# Nanobody recognition of a calmodulin-binding protein from Spongiactinospora

The site on this Spongiactinospora calmodulin-binding protein posed a mixed chemical problem. Its strands and loops placed valines and a tryptophan among charged side chains, histidines and exposed backbone, so a binder had to cover nonpolar surface without leaving buried polar groups unpaired.

Target sequence: MRRIAGRAGAALAAVVLAGTLAPPAQAEVKAYFEFEYPPNAGKWVIKLVEPAKIQHARDLLSGATNADPHVKGWIVKVRAPHNDKWSWHYDPHSITFIARGSRSCDAPPAEVERRLAEVGDTFLPGRIWCPRRSRILREVR

Starting nanobody (VHH): DVQLVESGGGLVQPGGSLRLSCAASESPIIDDIMAWYRQGPGEQRELVAVIDSKGSTDYADSVKGRFTISRDNAKNMVYLLMSNLRPEDTAVYYCNRIGENPWGQGTQVTVSS

Predicted structure:
């Protein structure tokens, strides 16, 4: 098997066309990651849908970075299959990685569940959840 | 893959109503969580309304009580009924399965004072 690194466009006549130079794999369009709120205050799963954020999550897991280890996002009050322990999930398009969440959007996942009706009103203003102790655990299927 | 096309936008006076439509083709959406998002001038896209496969709904607080999301699985359609429209509802509205890419063209809603 031949690999032609760095020469994709110059392929004069390559035509040289025989075996397959497969196109580069498409950027990953979605991936799922489990987080926890230590100690023993619950776990949840997020769906990431942007390649840069997926790579950041993988870099946190591998130790390639320790920057921005926490998550923030908007709470959707319907159950999603990837997060089916809870009656809610993050809107995948709203998720960001942050260095530290504010106290006003911090809570363990069980408190979010218990107070779901209050989310966006007296609890978690703006529907933003930014669990300050969140920790990425693993990529999941 | 599903193809989604938004329609029904237009120019409307404050207090008016519009119904947006989202036509899905190439795949059924009956098992999907469907959503409407909007993006106003210079703003980030924000989630407006959600409906799951069982008909359970959720809304952004800014539209609650004024907007209604619904679905017709037999027609492979999602709708957004917008009532009591305000100038701040001016945006391009997008339909998608929640947390999916890419985005369609959207449909422009303009609420002119």
């Amino acid at each position: 098997m031949r690999r032609i690194a760095g020469r994709a466009g110059a392929a004069l006549a390559a035509v040289v066309l025989a075996g397959t130079l497969a196109p580069p794999a498409q950027a990953e369009v979605k991936a799922y990651f489990e987080f926890e709120y230590p100690p023993n205050a619950g776990k949840w799963v997020i769906k990431l849908v942007e390649p840069a954020k997926i790579q950041h999550a993988r870099d946190l897991l591998s130790g390639a970075t320790n920057a921005d280890p926490h998550v923030k996002g908007w709470i959707v009050k319907v159950r999603a299959p990837h997060n089916d322990k809870w009656s809610w999930h993050y809107d995948p398009h709203s998720i960001t990685f942050i260095a530290r969440g504010s106290r006003s959007c911090d809570a363990p996942p069980a408190e979010v569940e218990r107070r779901l009706a209050e989310v966006g009103d007296t609890f978690l203003p703006g529907r933003i959840w930014c669990p300050r102790r969140s920790r990425i655990l693993r990529e999941v299927r | 893959d599903v193809q989604l096309v938004e329609s029904g936008g237009g120019l409307v006076q404050p207090g008016g109503s519009l119904r947006l439509s989202c036509a899905a083709s190439e795949s059924p959406i009956i098992d999907d969580i469907m959503a409407w998002y909007r993006q106003g001038p210079g703003e980030q896209r924000e989630l407006v309304a959600v409906i799951d496969s069982k008909g359970s709904t959720d809304y952004a607080d800014s539209v609650k009580g004024r907007f209604t999301i619904s679905r017709d699985n037999a027609k492979n359609m999602v709708y957004l009924l917008m009532s009591n429209l305000r100038p701040e509802d001016t945006a391009v509205y997008y339909c998608n399965r929640i947390g999916e890419n890419p985005w369609g063209q959207g449909t422009q809603v303009t609420v002119s004072s």

All structures and binding effects described here were computed, and none was measured. Residues were numbered sequentially along each chain, not by an antibody scheme. Each variant was made from the incumbent, the best binder up to that point, and its replacements were carried forward only where stated.

## The CDR3 loop and the valine patch

The first replacement was G99W, at a CDR3 glycine whose backbone hydrogen-bonded to target K47. Once it was made, the predicted interaction was weakened. The tryptophan kept that bond, added one to target H89 and lay against H89, D91, P92 and H93. However, the pose shifted: binder Y37 lost its bond to target D91 and its contact with H93, while binder L47 traded target W74 for V76. Accommodating the large ring probably came at the framework's expense.

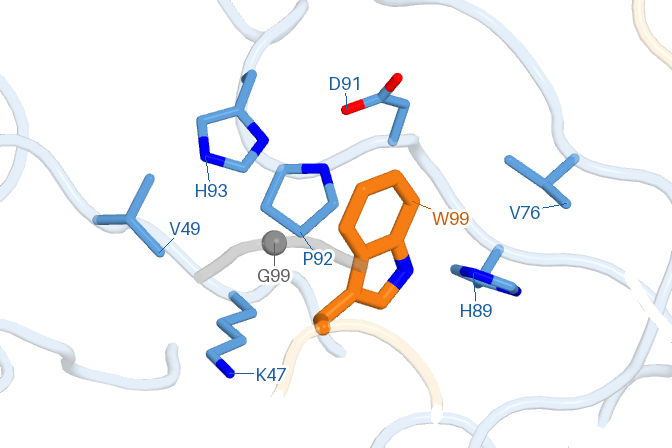
G99W near target K47, H89, D91 and H93, with the old side chain gray, the new one orange and target residues blue. Only one of the repeated predictions is pictured each time, with dashes for its possible hydrogen bonds; the text follows the consensus of the predictions, so the two can differ.

G99A and E100Q altered the same glycine and its neighbor, which formed a salt bridge with target K47 and a backbone hydrogen bond to H93. With both in place, predicted binding fell sharply. No reliable pose emerged, and either the lost charge or reduced backbone freedom could have been responsible.

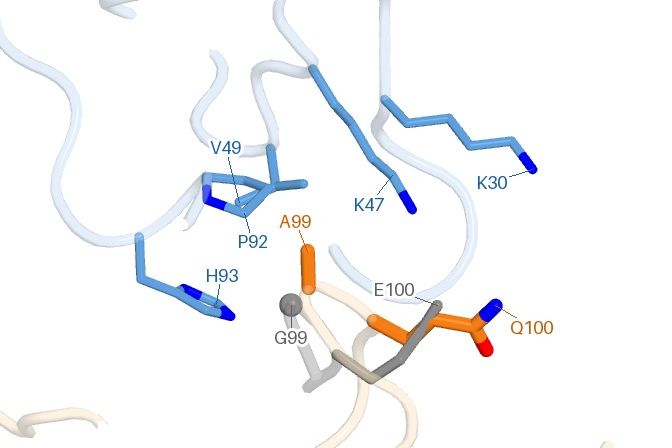
G99A and E100Q with target K30, K47, V49, P92 and H93.

V50T put a hydroxyl on a CDR2 side chain that rested against target V76 and V78. The modelled grip loosened greatly, and the binder could not be placed with confidence. Because threonine resembles valine in shape, polarity against this nonpolar patch was the likely cause.

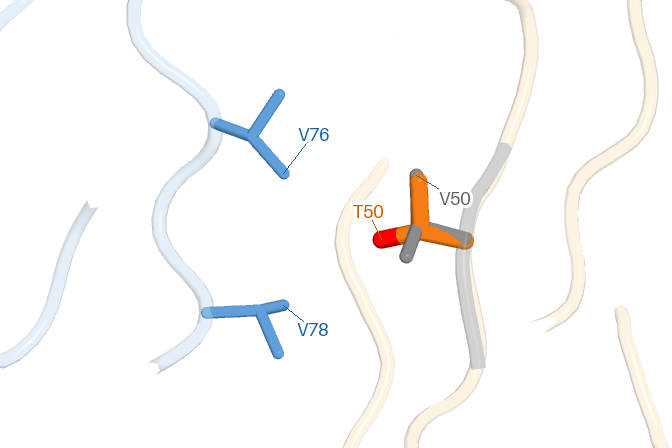
V50T beside target V76 and V78.

N101S shortened a CDR3 asparagine that hydrogen-bonded to the backbone of target V49. Predicted binding was impaired. Serine only grazed target H93 and was probably too short to keep the bond. Binder K64 also came near the like-charged target R127.

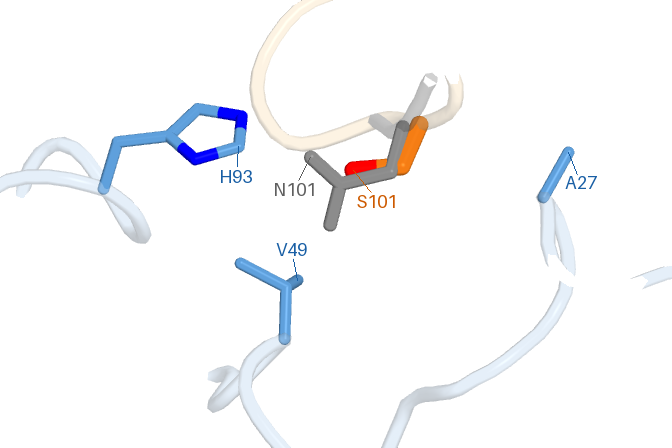
N101S with target A27, V49 and H93.

## CDR1 and CDR2 around target V78 and R127

T57S and D58S were introduced together. Binder T57 had only brushed target V78, whereas D58 lay against target K77, bonded to its backbone and formed a salt bridge with R127. The predicted outcome was a steep decline, with no dependable pose. Loss of the aspartate was the more plausible cause, although it was not tested alone.

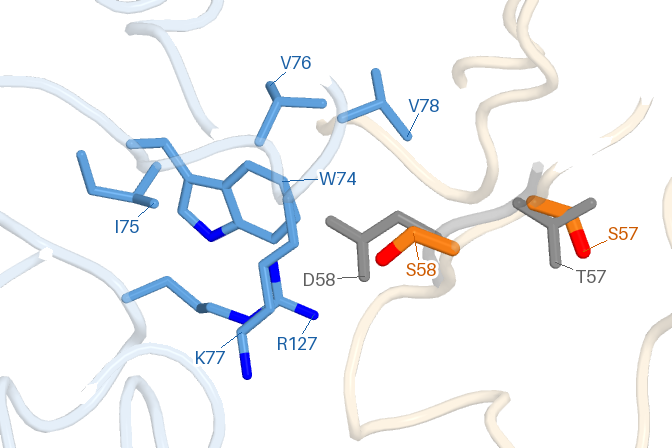
T57S and D58S overlaid on the incumbent's pose, near target K77, V78 and R127.

I33L changed a CDR1 residue seated on target V78 and A80, and the accompanying D52Y enlarged one at the edge of V78. The variant was predicted to be strongly affinity-reducing. Its pose was uncertain, so contacts could not distinguish the effect of altered branching from that of the added ring.

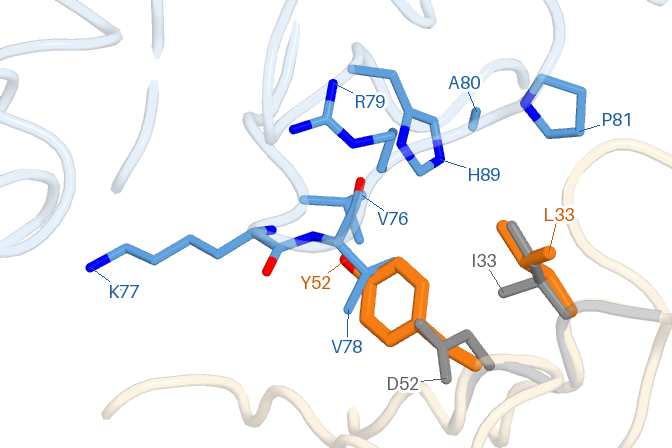
I33L and D52Y overlaid on the incumbent's pose, near target V78, R79 and A80.

S56V and Y59L replaced a serine in slight contact with target V78 and a tyrosine whose backbone bonded to target R127. Once both were made, the computed interaction was strengthened, and this variant became the incumbent. Both positions kept their earlier contacts, and binder K64 approached the like charge of R127, so the contacts did not explain the gain.

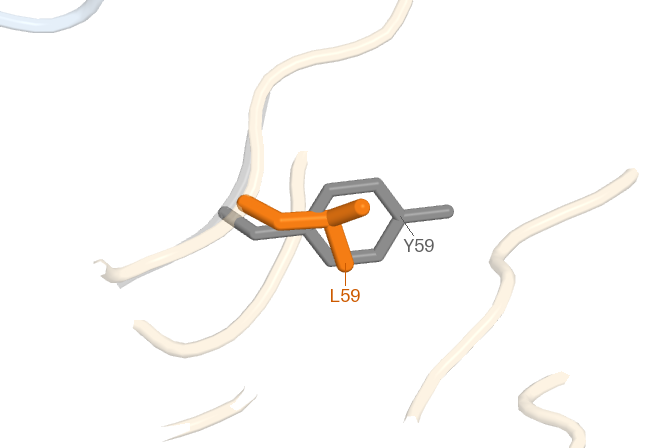
Y59L, with no target residue near enough to be drawn.

## The interface margins and the base of CDR3

R97W replaced a CDR3 arginine that scarcely reached target E28. With tryptophan in place, predicted binding fell steeply. The ring found no stable target contact, and binder V50 lost its contact with target V78. The arginine may have mattered indirectly, by supporting the loop's shape.

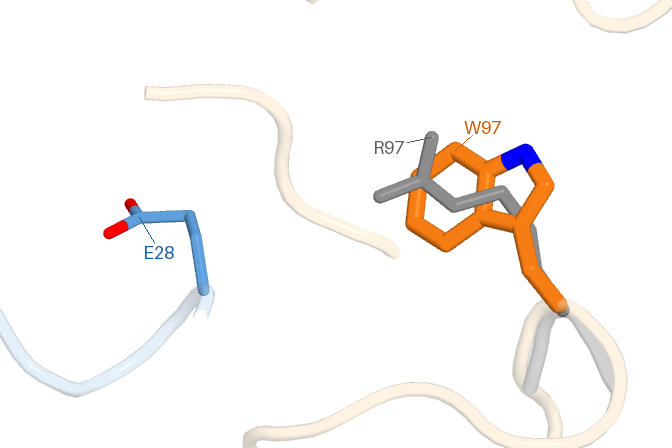
R97W with target E28.

N101V removed the amide that bonded to the backbone of target V49. The modelled grip loosened markedly. Valine, whose side chain cannot hydrogen-bond, merely brushed target H93. Binder G99 also lost its bond to target K47, suggesting that the asparagine helped position the loop.

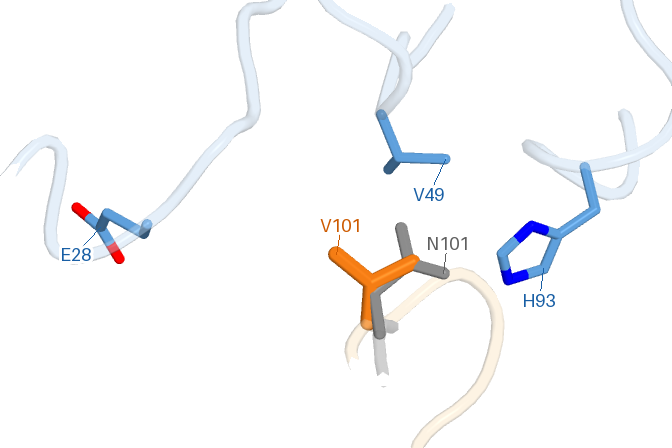
N101V with target E28, V49 and H93.

V56T added polarity at a CDR2 position that lightly touched target V78. Predicted binding was essentially preserved, and the incumbent kept its valine. Threonine made the same glancing contact, so its hydroxyl could presumably stay solvated here more easily than at binder position 50.

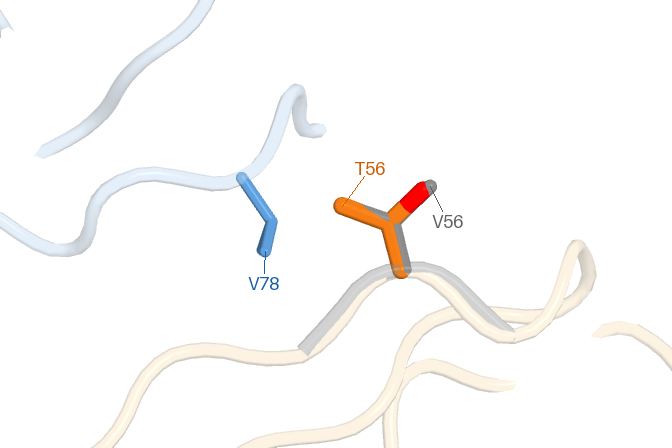
V56T beside target V78.

I98Q exchanged a CDR3 isoleucine resting on target V76 for a polar residue. The predicted outcome was an improvement, and the replacement joined the incumbent. Q98 made a backbone hydrogen bond to target K47, binder G99 switched its backbone bond from K47 to target H93, and binder E100 settled against target K30 and K47. This rearrangement apparently outweighed the loss of the isoleucine's packing and of binder V50's contact with target V78.

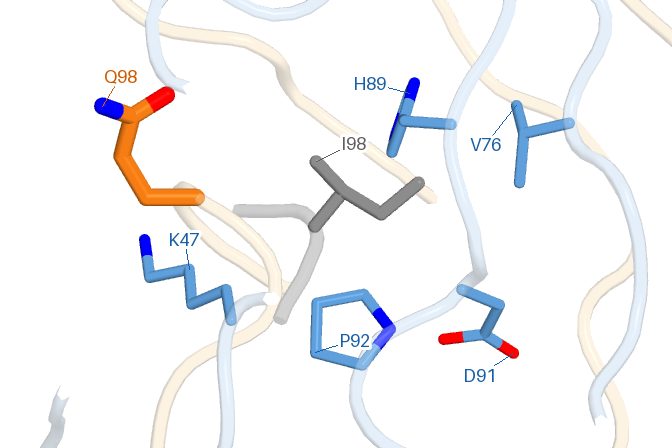
I98Q with target K47, V76, H89, D91 and P92.

## The CDR2 face and the loop around target V49

V50P and N101Y changed the residues that covered target V76 and bonded to the backbone of target V49, respectively. The pair was predicted to reduce affinity greatly. Proline nevertheless touched both V76 and V78, and tyrosine lay against target V49, E50 and H93, bonding to E50. Binder L47 lost target W74. The added contacts may have failed to offset strain from proline or loss of the asparagine's bond.

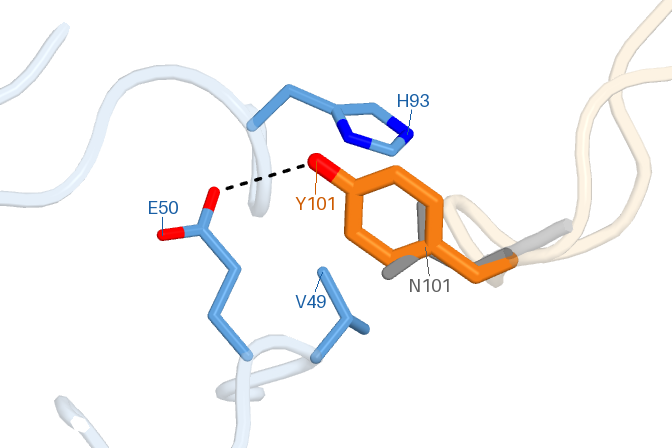
N101Y with target V49, E50 and H93.

D58Y and N101I removed both the carboxylate engaging target K77 and R127 and the amide bonded to target V49. Once they were made, the predicted interaction was severely undermined. No trustworthy pose remained, consistent with the loss of polar anchors in two loops at once.

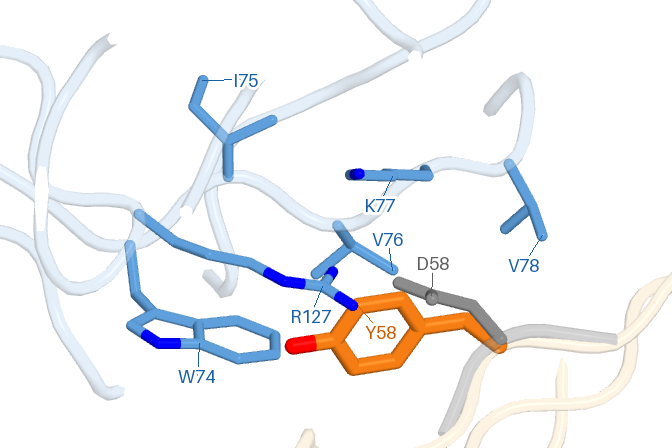
D58Y overlaid on the incumbent's pose, near target W74, K77 and R127.

L59W and N101F placed aromatic rings at positions that hydrogen-bonded to target R127 and V49, respectively. With these in place, computed binding dropped substantially. W59 kept its backbone bond, and binder V50 and V56 gained packing against target V78, but F101 touched V49 without bonding to it. That missing bond was a likely liability, although the tryptophan could have contributed.

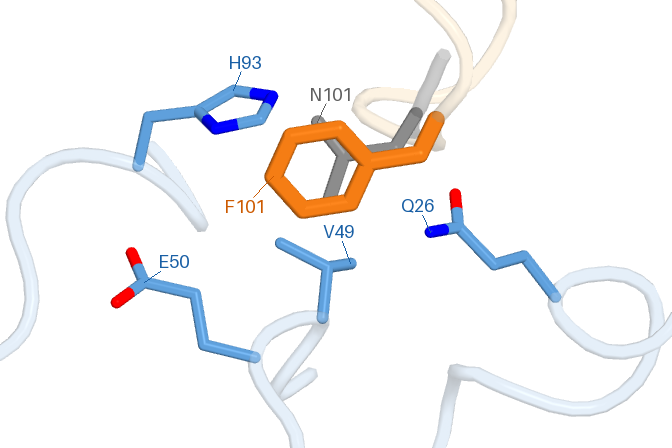
N101F with target Q26, V49, E50 and H93.

D52L replaced an aspartate that by now lay against target V78. The predicted grip loosened drastically, leaving no well-defined pose. Although leucine would seem to suit a valine neighbor, the aspartate may have been needed to shape CDR2 or to complement nearby positive charge.

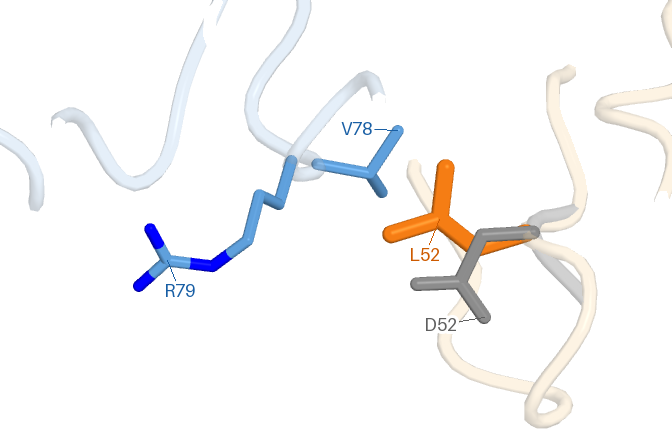
D52L overlaid on the incumbent's pose, near target V78 and R79.

## CDR3 and the target histidines

G99Y and P102R replaced the glycine whose backbone bonded to target H93 and a proline with no persistent target contact. Predicted binding was improved, and both passed into the incumbent. Y99 retained the backbone bond, hydrogen-bonded to target H89 and fitted against H89, P92 and H93, while R102 found no steady partner. Binder V56 took over from D52 against target V78, and binder E100 left its salt bridge with target K30 for the like-charged E28.

Unlike the earlier tryptophan, tyrosine reached the histidines without costing framework contacts, perhaps because it was smaller or because Q98 had reorganized the loop. Its contribution could not be separated from that of P102R.

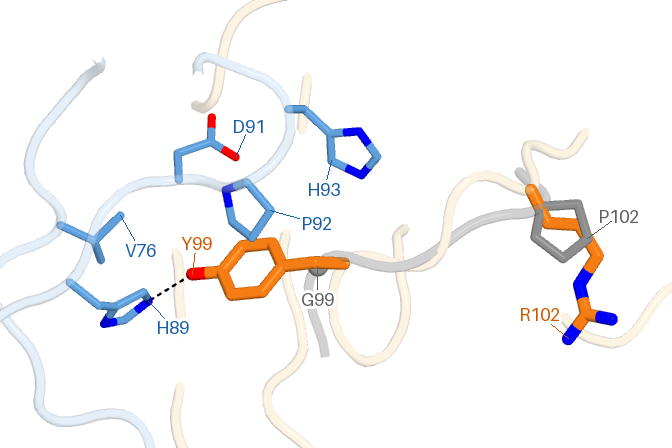
G99Y and P102R with target V76, H89, D91, P92 and H93.

Y99R and N101Y removed that ring from the target histidines, along with the asparagine that touched and bonded to target V49. The predicted outcome was a large decline. R99 only skimmed target K30, K47 and V49, and Y101 rested on target V49, E50 and P51 without the backbone bond. Binder R97 and Q98 picked up contacts around the histidines, but binder L47 lost target D91. Either replacement could have driven the decline.

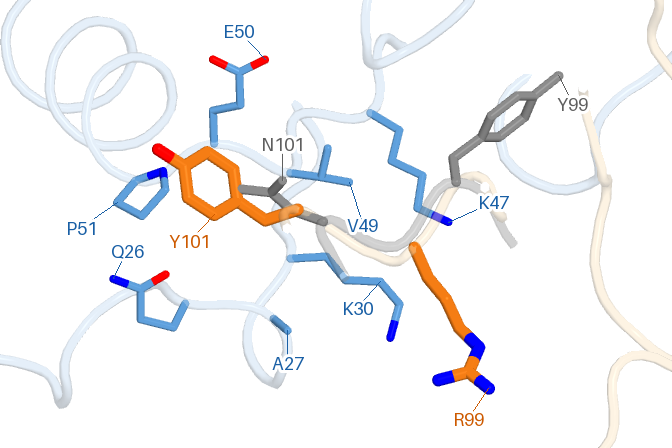
Y99R and N101Y with target K30, K47, V49, E50 and P51.

## The interface as a whole

The best design carried S56V, Y59L, I98Q, G99Y and P102R. It had a confidently modelled interface and was predicted to bind far better than the starting nanobody.

Final sequence: DVQLVESGGGLVQPGGSLRLSCAASESPIIDDIMAWYRQGPGEQRELVAVIDSKGVTDLADSVKGRFTISRDNAKNMVYLLMSNLRPEDTAVYYCNRQYENRWGQGTQVTVSS

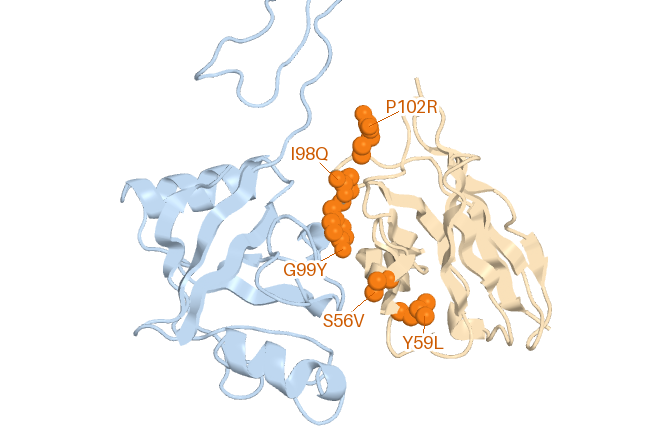
The final complex, with the target pale blue, the binder pale orange and side chains that differ from the start as orange spheres.

The predictions favored nonpolar binder residues over the target's hydrophobic surface: I33 on target A80, V50 on V76 and L47 on W74. Binder aromatics Y37, Y99 and W103 gathered around target H93, with the two tyrosines bonding to target D91 and H89, respectively.

Polar anchors were favored around these contacts, chiefly binder D58 at target K77 and R127, and binder N101 at the backbone of target V49. Every variant lacking that asparagine fared worse. Glutamine was preferred to isoleucine at binder position 98, while position 56 accepted valine or threonine.

The predictions argued against threonine at binder position 50, leucine at 52, and tryptophan at 97 or, in the starting loop, at 99. Added bulk was disfavored when it came at the cost of existing anchors, even where it created new contacts.